# Designing a minibinder for a plasmid pRiA4b ORF-3 family protein

The target is a plasmid pRiA4b ORF-3 family protein from an ANME-2 cluster archaeon.

Target sequence: MEDEKVYMFKAALKHRKKSWFHIEIMGNQTLGDFDYIMREAFNHDIWDHLSEFFSGRAWKSKGYGEIDPDGGGSGSKKLIYQLALSEGDKLEYVYDFGDDIQHVITLESIAEPENEVEYPRIISRNKTR

Starting binder: MISREEALEIVADASPEVRRAFFRLYELLRKARRQGSDEEMREAAEELLNILGEAADQGDPVAERALAEGLRMVSRVLNQ

Predicted complex (target, then binder):
């Protein structure tokens, strides 16, 4: 079942693509969960600013709804598997609508979860960050 | 409050300063609507409106629209 699979994404700053991470998240986890680990990975403020995931290009493609650390954002509850992604598909993510910090996210694999592993997690990064 | 899409349309061609001030105001007012306002929030809103107003005074038409909408949002959120 796709909701019980692990999605591995490569996430990178759009303007500095050498700043990237591999992130794993379960299909039954939310875009709110993805937002949290994106903020952790890129050292964004986890308590401030709106963010949003887009089905393609930021601000041009359909957005899944804003994510608000204070609650009430319409995009937080969508499940990863409900995005119906295939390997190779790209999303974009914006942190801070004022500063418009854009990221490209590529789905690289869908696999079975590992026993005794907690998700989401950061599993690798570029050392030059 | 206006949607994030309406907000983006207002500042689509804004300078970075105007866009940042407008979205900081938008975020502040979302929080005030959910949690209520206090004097610190009112002071922050006034500072952000002053930033938009200074840009509008310099003849920036995007800042004029952002200021107009900012004033409407502040009135609806902080005067209730």
């Amino acid at each position: 079942m796709e909701d019980e699979k692990v999605y591995m994404f490569k996430a990178a700053l759009k303007h500095r693509k050498k700043s990237w991470f591999h992130i794993e998240i379960m299909g039954n986890q939310t875009l709110g969960d993805f937002d949290y680990i994106m903020r952790e990975a890129f050292n964004h403020d986890i308590w401030d600013h709106l963010s949003e995931f887009f089905s393609g290009r930021a601000w041009k493609s359909k957005g899944y709804g804003e994510i608000d650390p204070d609650g009430g954002g319409s995009g937080s509850k969508k499940l990863i598997y409900q995005l119906a992604l295939s390997e190779g598909d790209k999303l974009e993510y914006v942190y801070d609508f004022g500063d418009d910090i854009q990221h490209v996210i590529t789905l690289e694999s869908i696999a079975e979860p590992e026993n005794e592993v907690e998700y989401p997690r950061i599993i690798s990064r570029n050392k030059t960050r | 409050m206006i949607s994030r899409e309406e907000a983006l349309e207002i500042v689509a061609d804004a300078s970075p300063e105007v866009r940042r001030a407008f979205f900081r105001l938008y975020e502040l007012l979302r929080k005030a609507r959910r949690q209520g306002s206090d004097e610190e929030m009112r002071e922050a809103a006034e500072e952000l409106l002053n930033i938009l107003g200074e840009a509008a005074d310099q003849g920036d038409p995007v800042a004029e629209r952002a200021l107009a909408e900012g004033l409407r949002m502040v009135s609806r959120v902080l005067n209730q």

Every structure and outcome described here is a model's prediction, not an experimental measurement.

## Trial 1: R30K and R34F

Both replacements sit on the binder's helix 2. R30 rests against target L50 and E66 and forms salt bridges with E66 and D68, while R34 hydrogen-bonds to the backbone of target D70 and G71. The prediction for this pair is that binding is sharply down from the starting design, our first parent.

The variant finds no reliable placement. Lysine keeps the charge with less reach, and phenylalanine cannot donate hydrogen bonds, so either could be responsible.

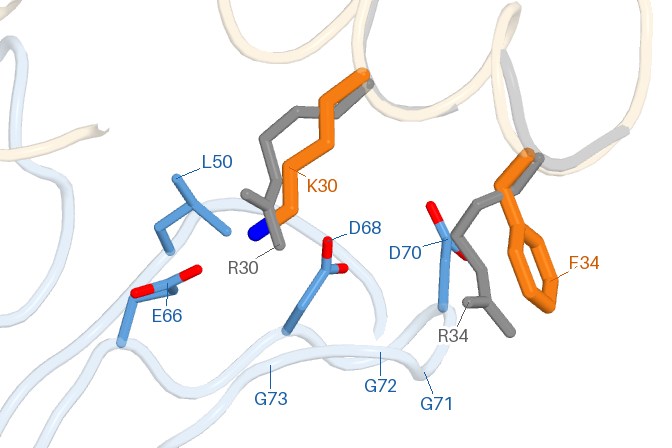
R30K and R34F overlaid on the parent's pose near target L50, E66, D68, D70 and G71, with old side chains gray, new ones orange and target residues blue. Throughout, dashed lines are the polar contacts of just the one model drawn; some don't hold up in repeat predictions, and the text doesn't count them.

## Trial 2: K31R

Binder K31, on helix 2, only grazes target D70. Carrying K31R, the binder is predicted to bind better than the parent.

The arginine lies against D70 and forms salt bridges with target D48 and D70. Its longer side chain and broad guanidinium group probably help it span these carboxylates. This variant becomes the parent.

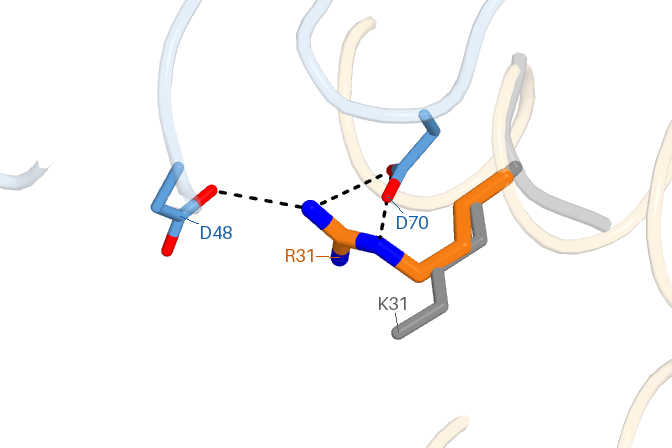
K31R with target D48 and D70.

## Trial 3: R34N

Binder R34 leans on target G71 and hydrogen-bonds to the backbone there and at D70. For predicted binding, R34N is severely detrimental.

The asparagine makes no lasting contact and the binder shifts, with R4 no longer packing against target E66, nor R31 against D70. Asparagine can donate hydrogen bonds, but is presumably too short to reach this loop, and it brings no positive charge. The parent stays.

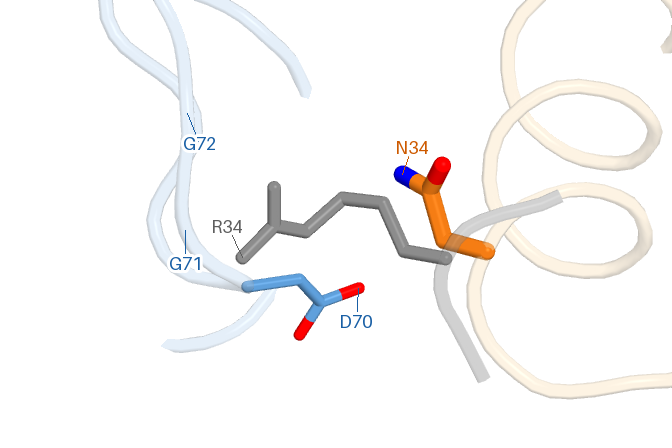
R34N beside target D70, G71 and G72.

## Trial 4: R24E and E27G

Midway along helix 2, binder R24 touches target H49 and pairs with D96 and D99. Binder E27 hydrogen-bonds to target H49 and the L50 backbone, despite sitting near the like charges of D48 and D96. The computed call on these replacements is much worse binding.

No dependable pose emerges, and neither is kept. R24E points an acid at acids, while E27G removes hydrogen bonds and may loosen the helix. Any relief of repulsion at 27 is apparently outweighed.

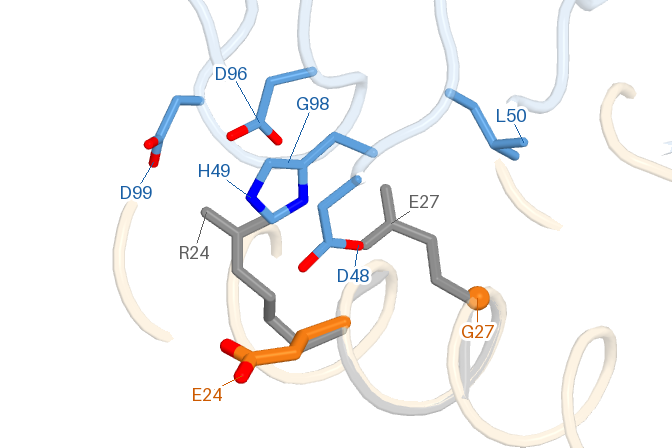
R24E and E27G overlaid on the parent's pose, with target D48, H49, L50, D96 and D99.

## Trial 5: M41K

Binder M41 lies on helix 3 and has no persistent contact with the target. In predicted binding, the M41K variant is essentially unchanged.

The lysine makes no lasting contact either. Extra positive charge seems to do little this far from the acidic loops, and the parent is retained.

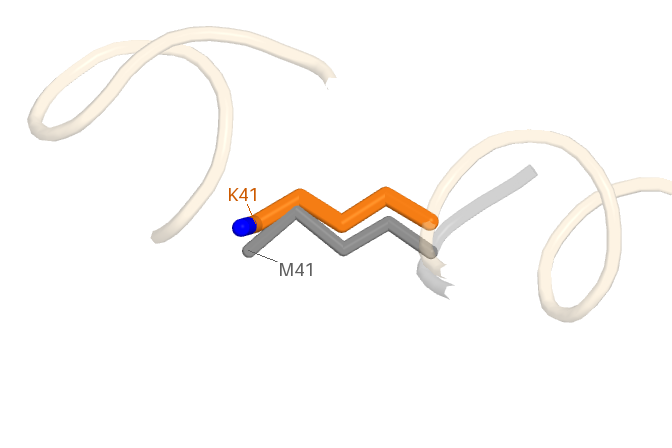
M41K, with no target residue near enough to draw.

## Trial 6: R20Q and Q35N

At opposite ends of helix 2, binder R20 forms a salt bridge with target D99, and binder Q35 brushes target D70. With R20Q and Q35N, the modelled interaction is far weaker than the parent's.

The binder cannot be placed with confidence, so both are dropped. I suspect the lost charge at 20, since Q35 has little contact to lose, but the replacements are not tested separately.

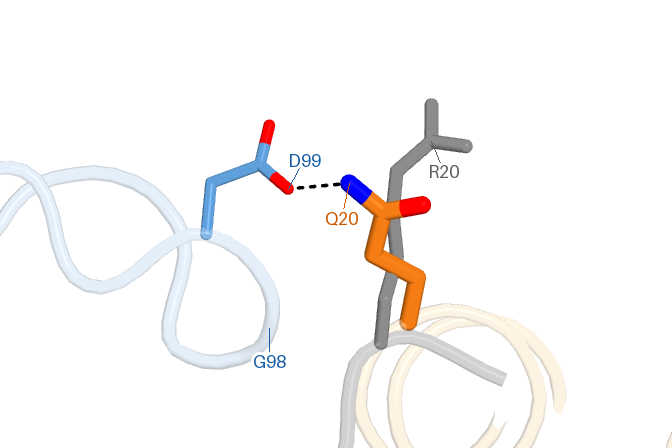
R20Q with target G98 and D99.

## Trial 7: R33K and Q35H

Near the end of helix 2, binder R33 has no regular partner on the target, and Q35 makes only glancing contact with target D70. Here the prediction is that binding is up.

H35 hydrogen-bonds to D70, K33 remains unengaged, and binder R34 gives up its hydrogen bond to the target G71 backbone. An imidazole donating to the carboxylate is a plausible source of the gain, though an indirect effect of K33 cannot be excluded. Both replacements enter the parent.

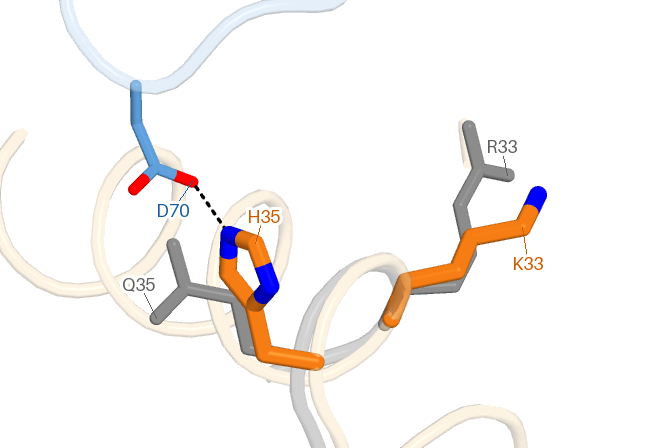
R33K and Q35H, with target D70.

## Trial 8: R4Y and F23I

Binder R4, on helix 1, lies across target E52, G65, E66 and F97, making salt bridges with the glutamates. Binder F23, on helix 2, sits against target F97 and G98. Carrying R4Y and F23I, the binder is expected to bind far worse than the parent.

There is no convincing pose, and the pair is discarded. Tyrosine may be awkwardly bulky at 4, and branched isoleucine may fail to reproduce the flat face of F23; their effects cannot be separated.

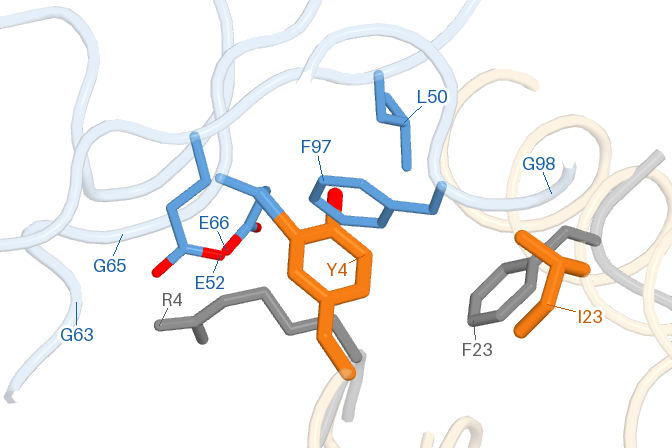
R4Y and F23I among target L50, E52, G65, E66, F97 and G98.

## Trial 9: D38S and E40I

Binder D38 is in the loop after helix 2 and E40 is on helix 3, neither in sustained contact with the target. For predicted binding, D38S with E40I is about neutral.

The new residues also stay clear of the interface, which probably explains why removing negative charge here achieves so little. The parent is unchanged.

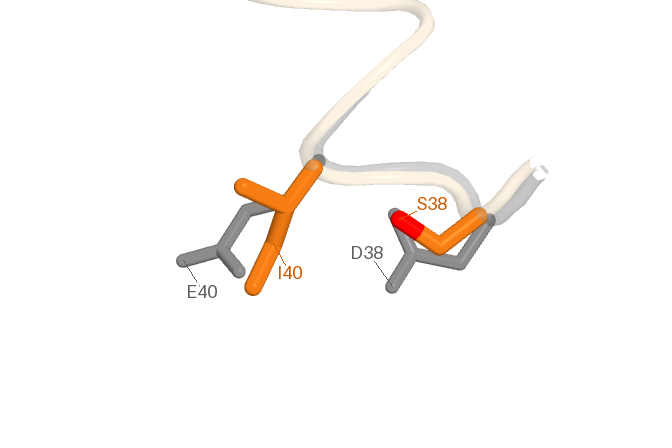
D38S and E40I, with no target residue within drawing range.

## Trial 10: R4K and R19K

Binder R4 pairs with target E52 and E66 and touches G65 and F97. Binder R19, early in helix 2, hydrogen-bonds to the target F97 backbone and lies along G98 and D100. For these replacements, the model's call is far worse.

The variant has no well-defined pose and is set aside. Charge is conserved at both positions, so at least one probably depends on side-chain shape or hydrogen-bond geometry that lysine cannot supply.

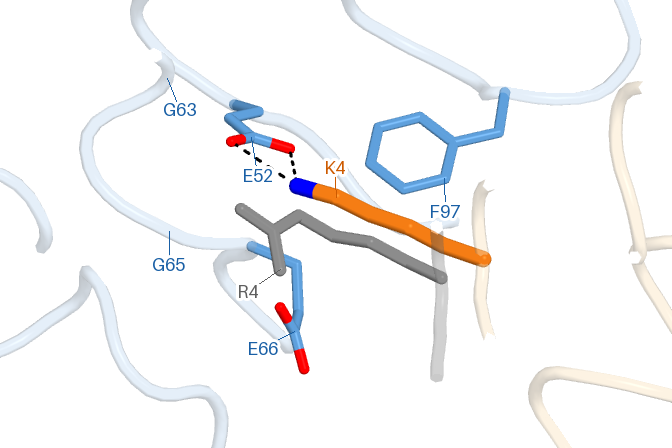
R4K near target E52, G65, E66 and F97.

## Trial 11: L8E and R31H

Binder L8, on helix 1, contacts target W59. Binder R31 now pairs with target D48 and rests on D70. As far as predicted binding goes, the variant with L8E and R31H is badly impaired.

No trustworthy pose is found, and the parent stands. Glutamate is a poor partner for tryptophan's greasy face and adds negative charge near an acidic surface. Histidine, short and mostly neutral, is unlikely to keep the D48 salt bridge. Either could contribute.

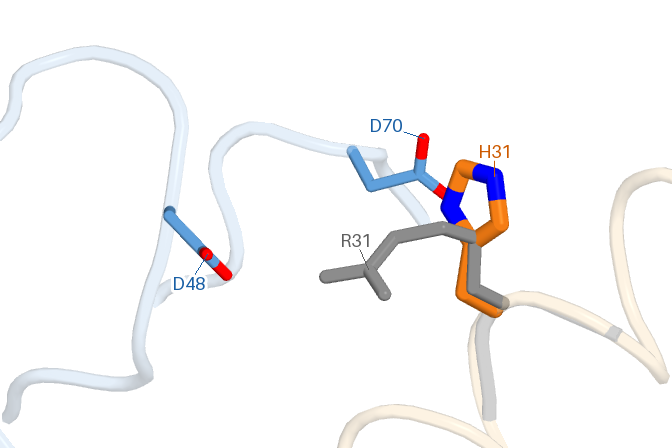
R31H overlaid on the parent's pose beside target D48 and D70.

## Trial 12: R4T and R31K

Binder R4 has its salt bridges to target E52 and E66, along with contacts to G65 and F97. Binder R31, here returned to lysine, engages target D48 and D70. Carrying R4T and R31K, the binder forms a stronger predicted interaction than the parent does.

T4 hydrogen-bonds to E66 and nestles against E66 and F97. K31 keeps the D48 salt bridge without touching D70, and binder R19 loses contact with target D100. The contacts do not readily explain the gain. Since arginine at 31 helped earlier, compact threonine is the likelier contributor, but that is an inference. This becomes the parent.

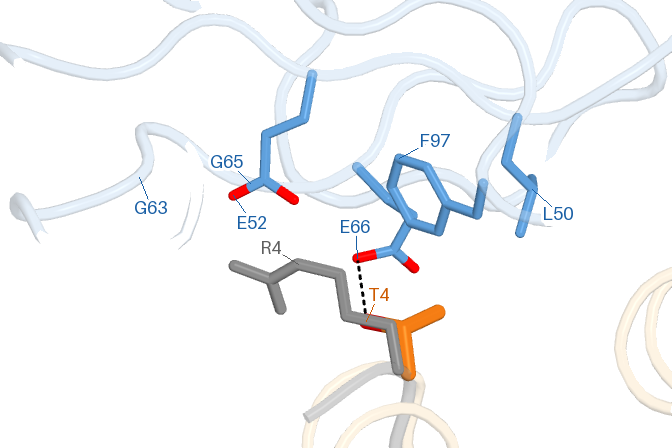
R4T with target L50, E52, G65, E66 and F97.

## Trial 13: F23L and R34F

Binder F23 covers target F97 and G98. Binder R34 touches target G71 and holds D70 through both its backbone and its carboxylate. The forecast for F23L with R34F is that binding falls steeply.

L23 reaches only F97, and F34 has no stable contact. Binder R19 also loses target G98, and binder R24 loses target H49 and D96. As with R34N, the grip on the D70 loop goes, and the missing ring at 23 may compound that. Neither replacement is kept.

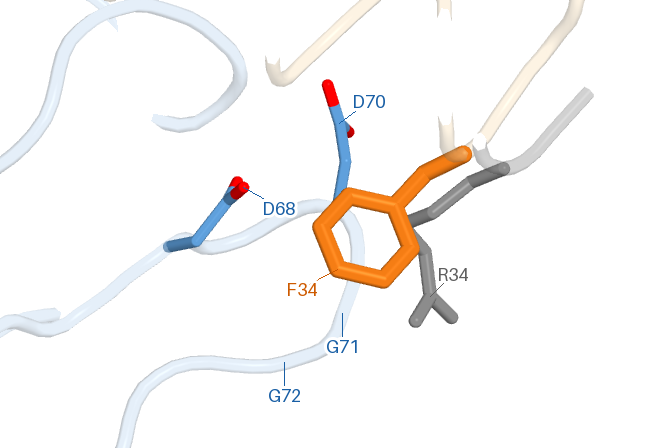
R34F beside target D68, D70, G71 and G72.

## Trial 14: F23K

This trial changes only binder F23, whose ring lies against target F97 and G98. With F23K, the binder is predicted to bind much worse than the parent.

The model cannot settle on a pose, so F23 stays. Although target D96, D99 and D100 are nearby, the immediate partners are an aromatic ring and a glycine. A broad nonpolar face probably suits them better than a flexible, charged chain.

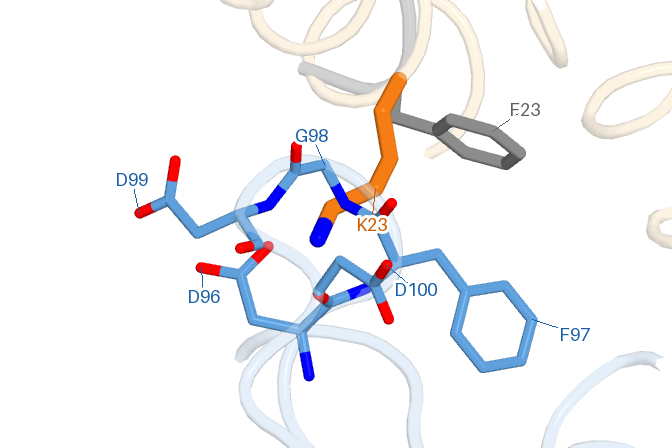
F23K overlaid on the parent's pose, with target D96, F97, G98, D99 and D100.

## Trial 15: L8Q and R30H

Binder L8 touches target W59, while binder R30 rests on target L50 and pairs with E66 and D68. For modelled binding, L8Q with R30H is detrimental.

Q8 still meets W59 and H30 contacts L50 and E66, but the salt bridges from 30 disappear. Binder T4 switches its hydrogen bond from target E66 to E52, R19 gains contacts at target G98 and D100, and R24 loses target H49 and D96. The lost charge pairs are a likely cost, though glutamine's polarity may also matter. The parent is kept.

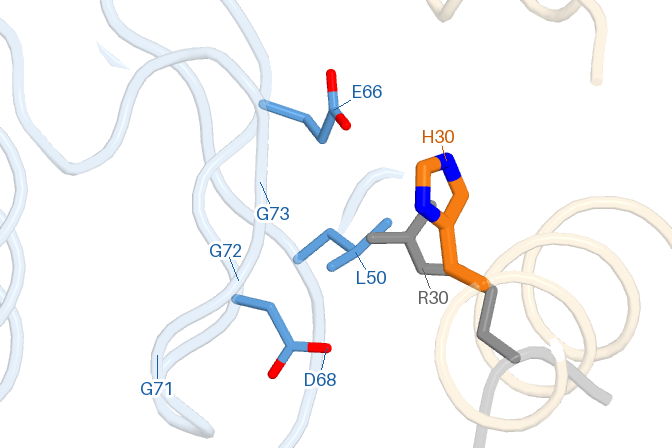
R30H with target L50, E66, D68 and G71.

## Trial 16: T4F and R24K

Binder T4 hydrogen-bonds to target E66 and touches F97. Binder R24 leans on target H49 and pairs with D96 and D99. The predicted verdict on T4F with R24K is far worse.

F4 contacts target L50, E66 and F97 without the hydrogen bond, and K24 scarcely reaches D99. Binder R19 and F23 leave target G98 for W59, and R19 loses its bond to the F97 backbone. A bulky ring at 4, a weaker anchor at 24, or both may displace helix 2. Neither is carried forward.

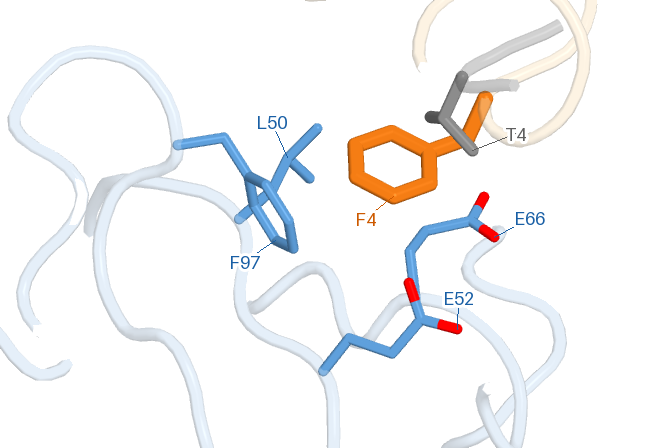
T4F among target L50, E52, E66 and F97.

## The final design

The best design comes from trial 12 and differs from the start by R4T, R33K and Q35H. It is predicted to bind far better than the starting binder, with a confidently modelled interface.

Final binder: MISTEEALEIVADASPEVRRAFFRLYELLRKAKRHGSDEEMREAAEELLNILGEAADQGDPVAERALAEGLRMVSRVLNQ

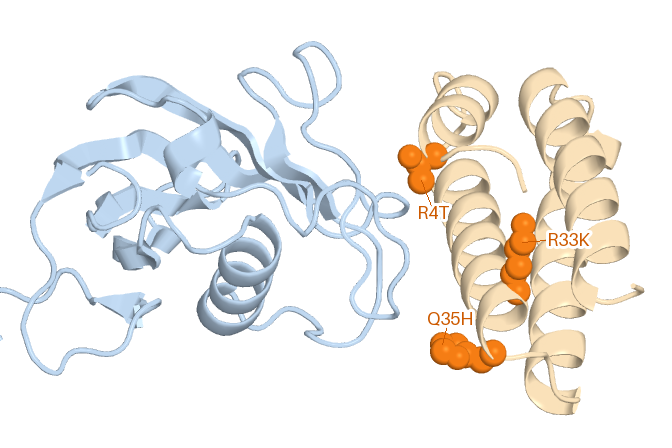
The final complex, with the target pale blue, the binder pale orange and side chains that differ from the start as orange spheres.

## What this target wants

The predictions favor a helix that presents long, basic side chains to the target's acidic loops. Binder R20 and R24 engage target D99, R24 also reaches D96, R30 pairs with E66 and D68, and R34 holds D70. Lysine or arginine at binder position 31 can serve target D48. Binder R19 and E27 add backbone hydrogen bonds to target F97 and L50, and H35 bonds to the D70 side chain.

Among these polar contacts, the favored design keeps nonpolar ones: binder F23 on target F97 and G98, Y26 on L50, and L8 on W59. At binder position 4, a small threonine suffices against target E66 and F97.

The clearest things to avoid are shortening R34 to asparagine and putting lysine in place of F23, each tested alone. Paired replacements also argue, less directly, against aromatics at 4, new acids facing the target, and assuming that lysine can always stand in for arginine. Adjusting charge away from the interface, at binder positions 38, 40 and 41, makes little predicted difference.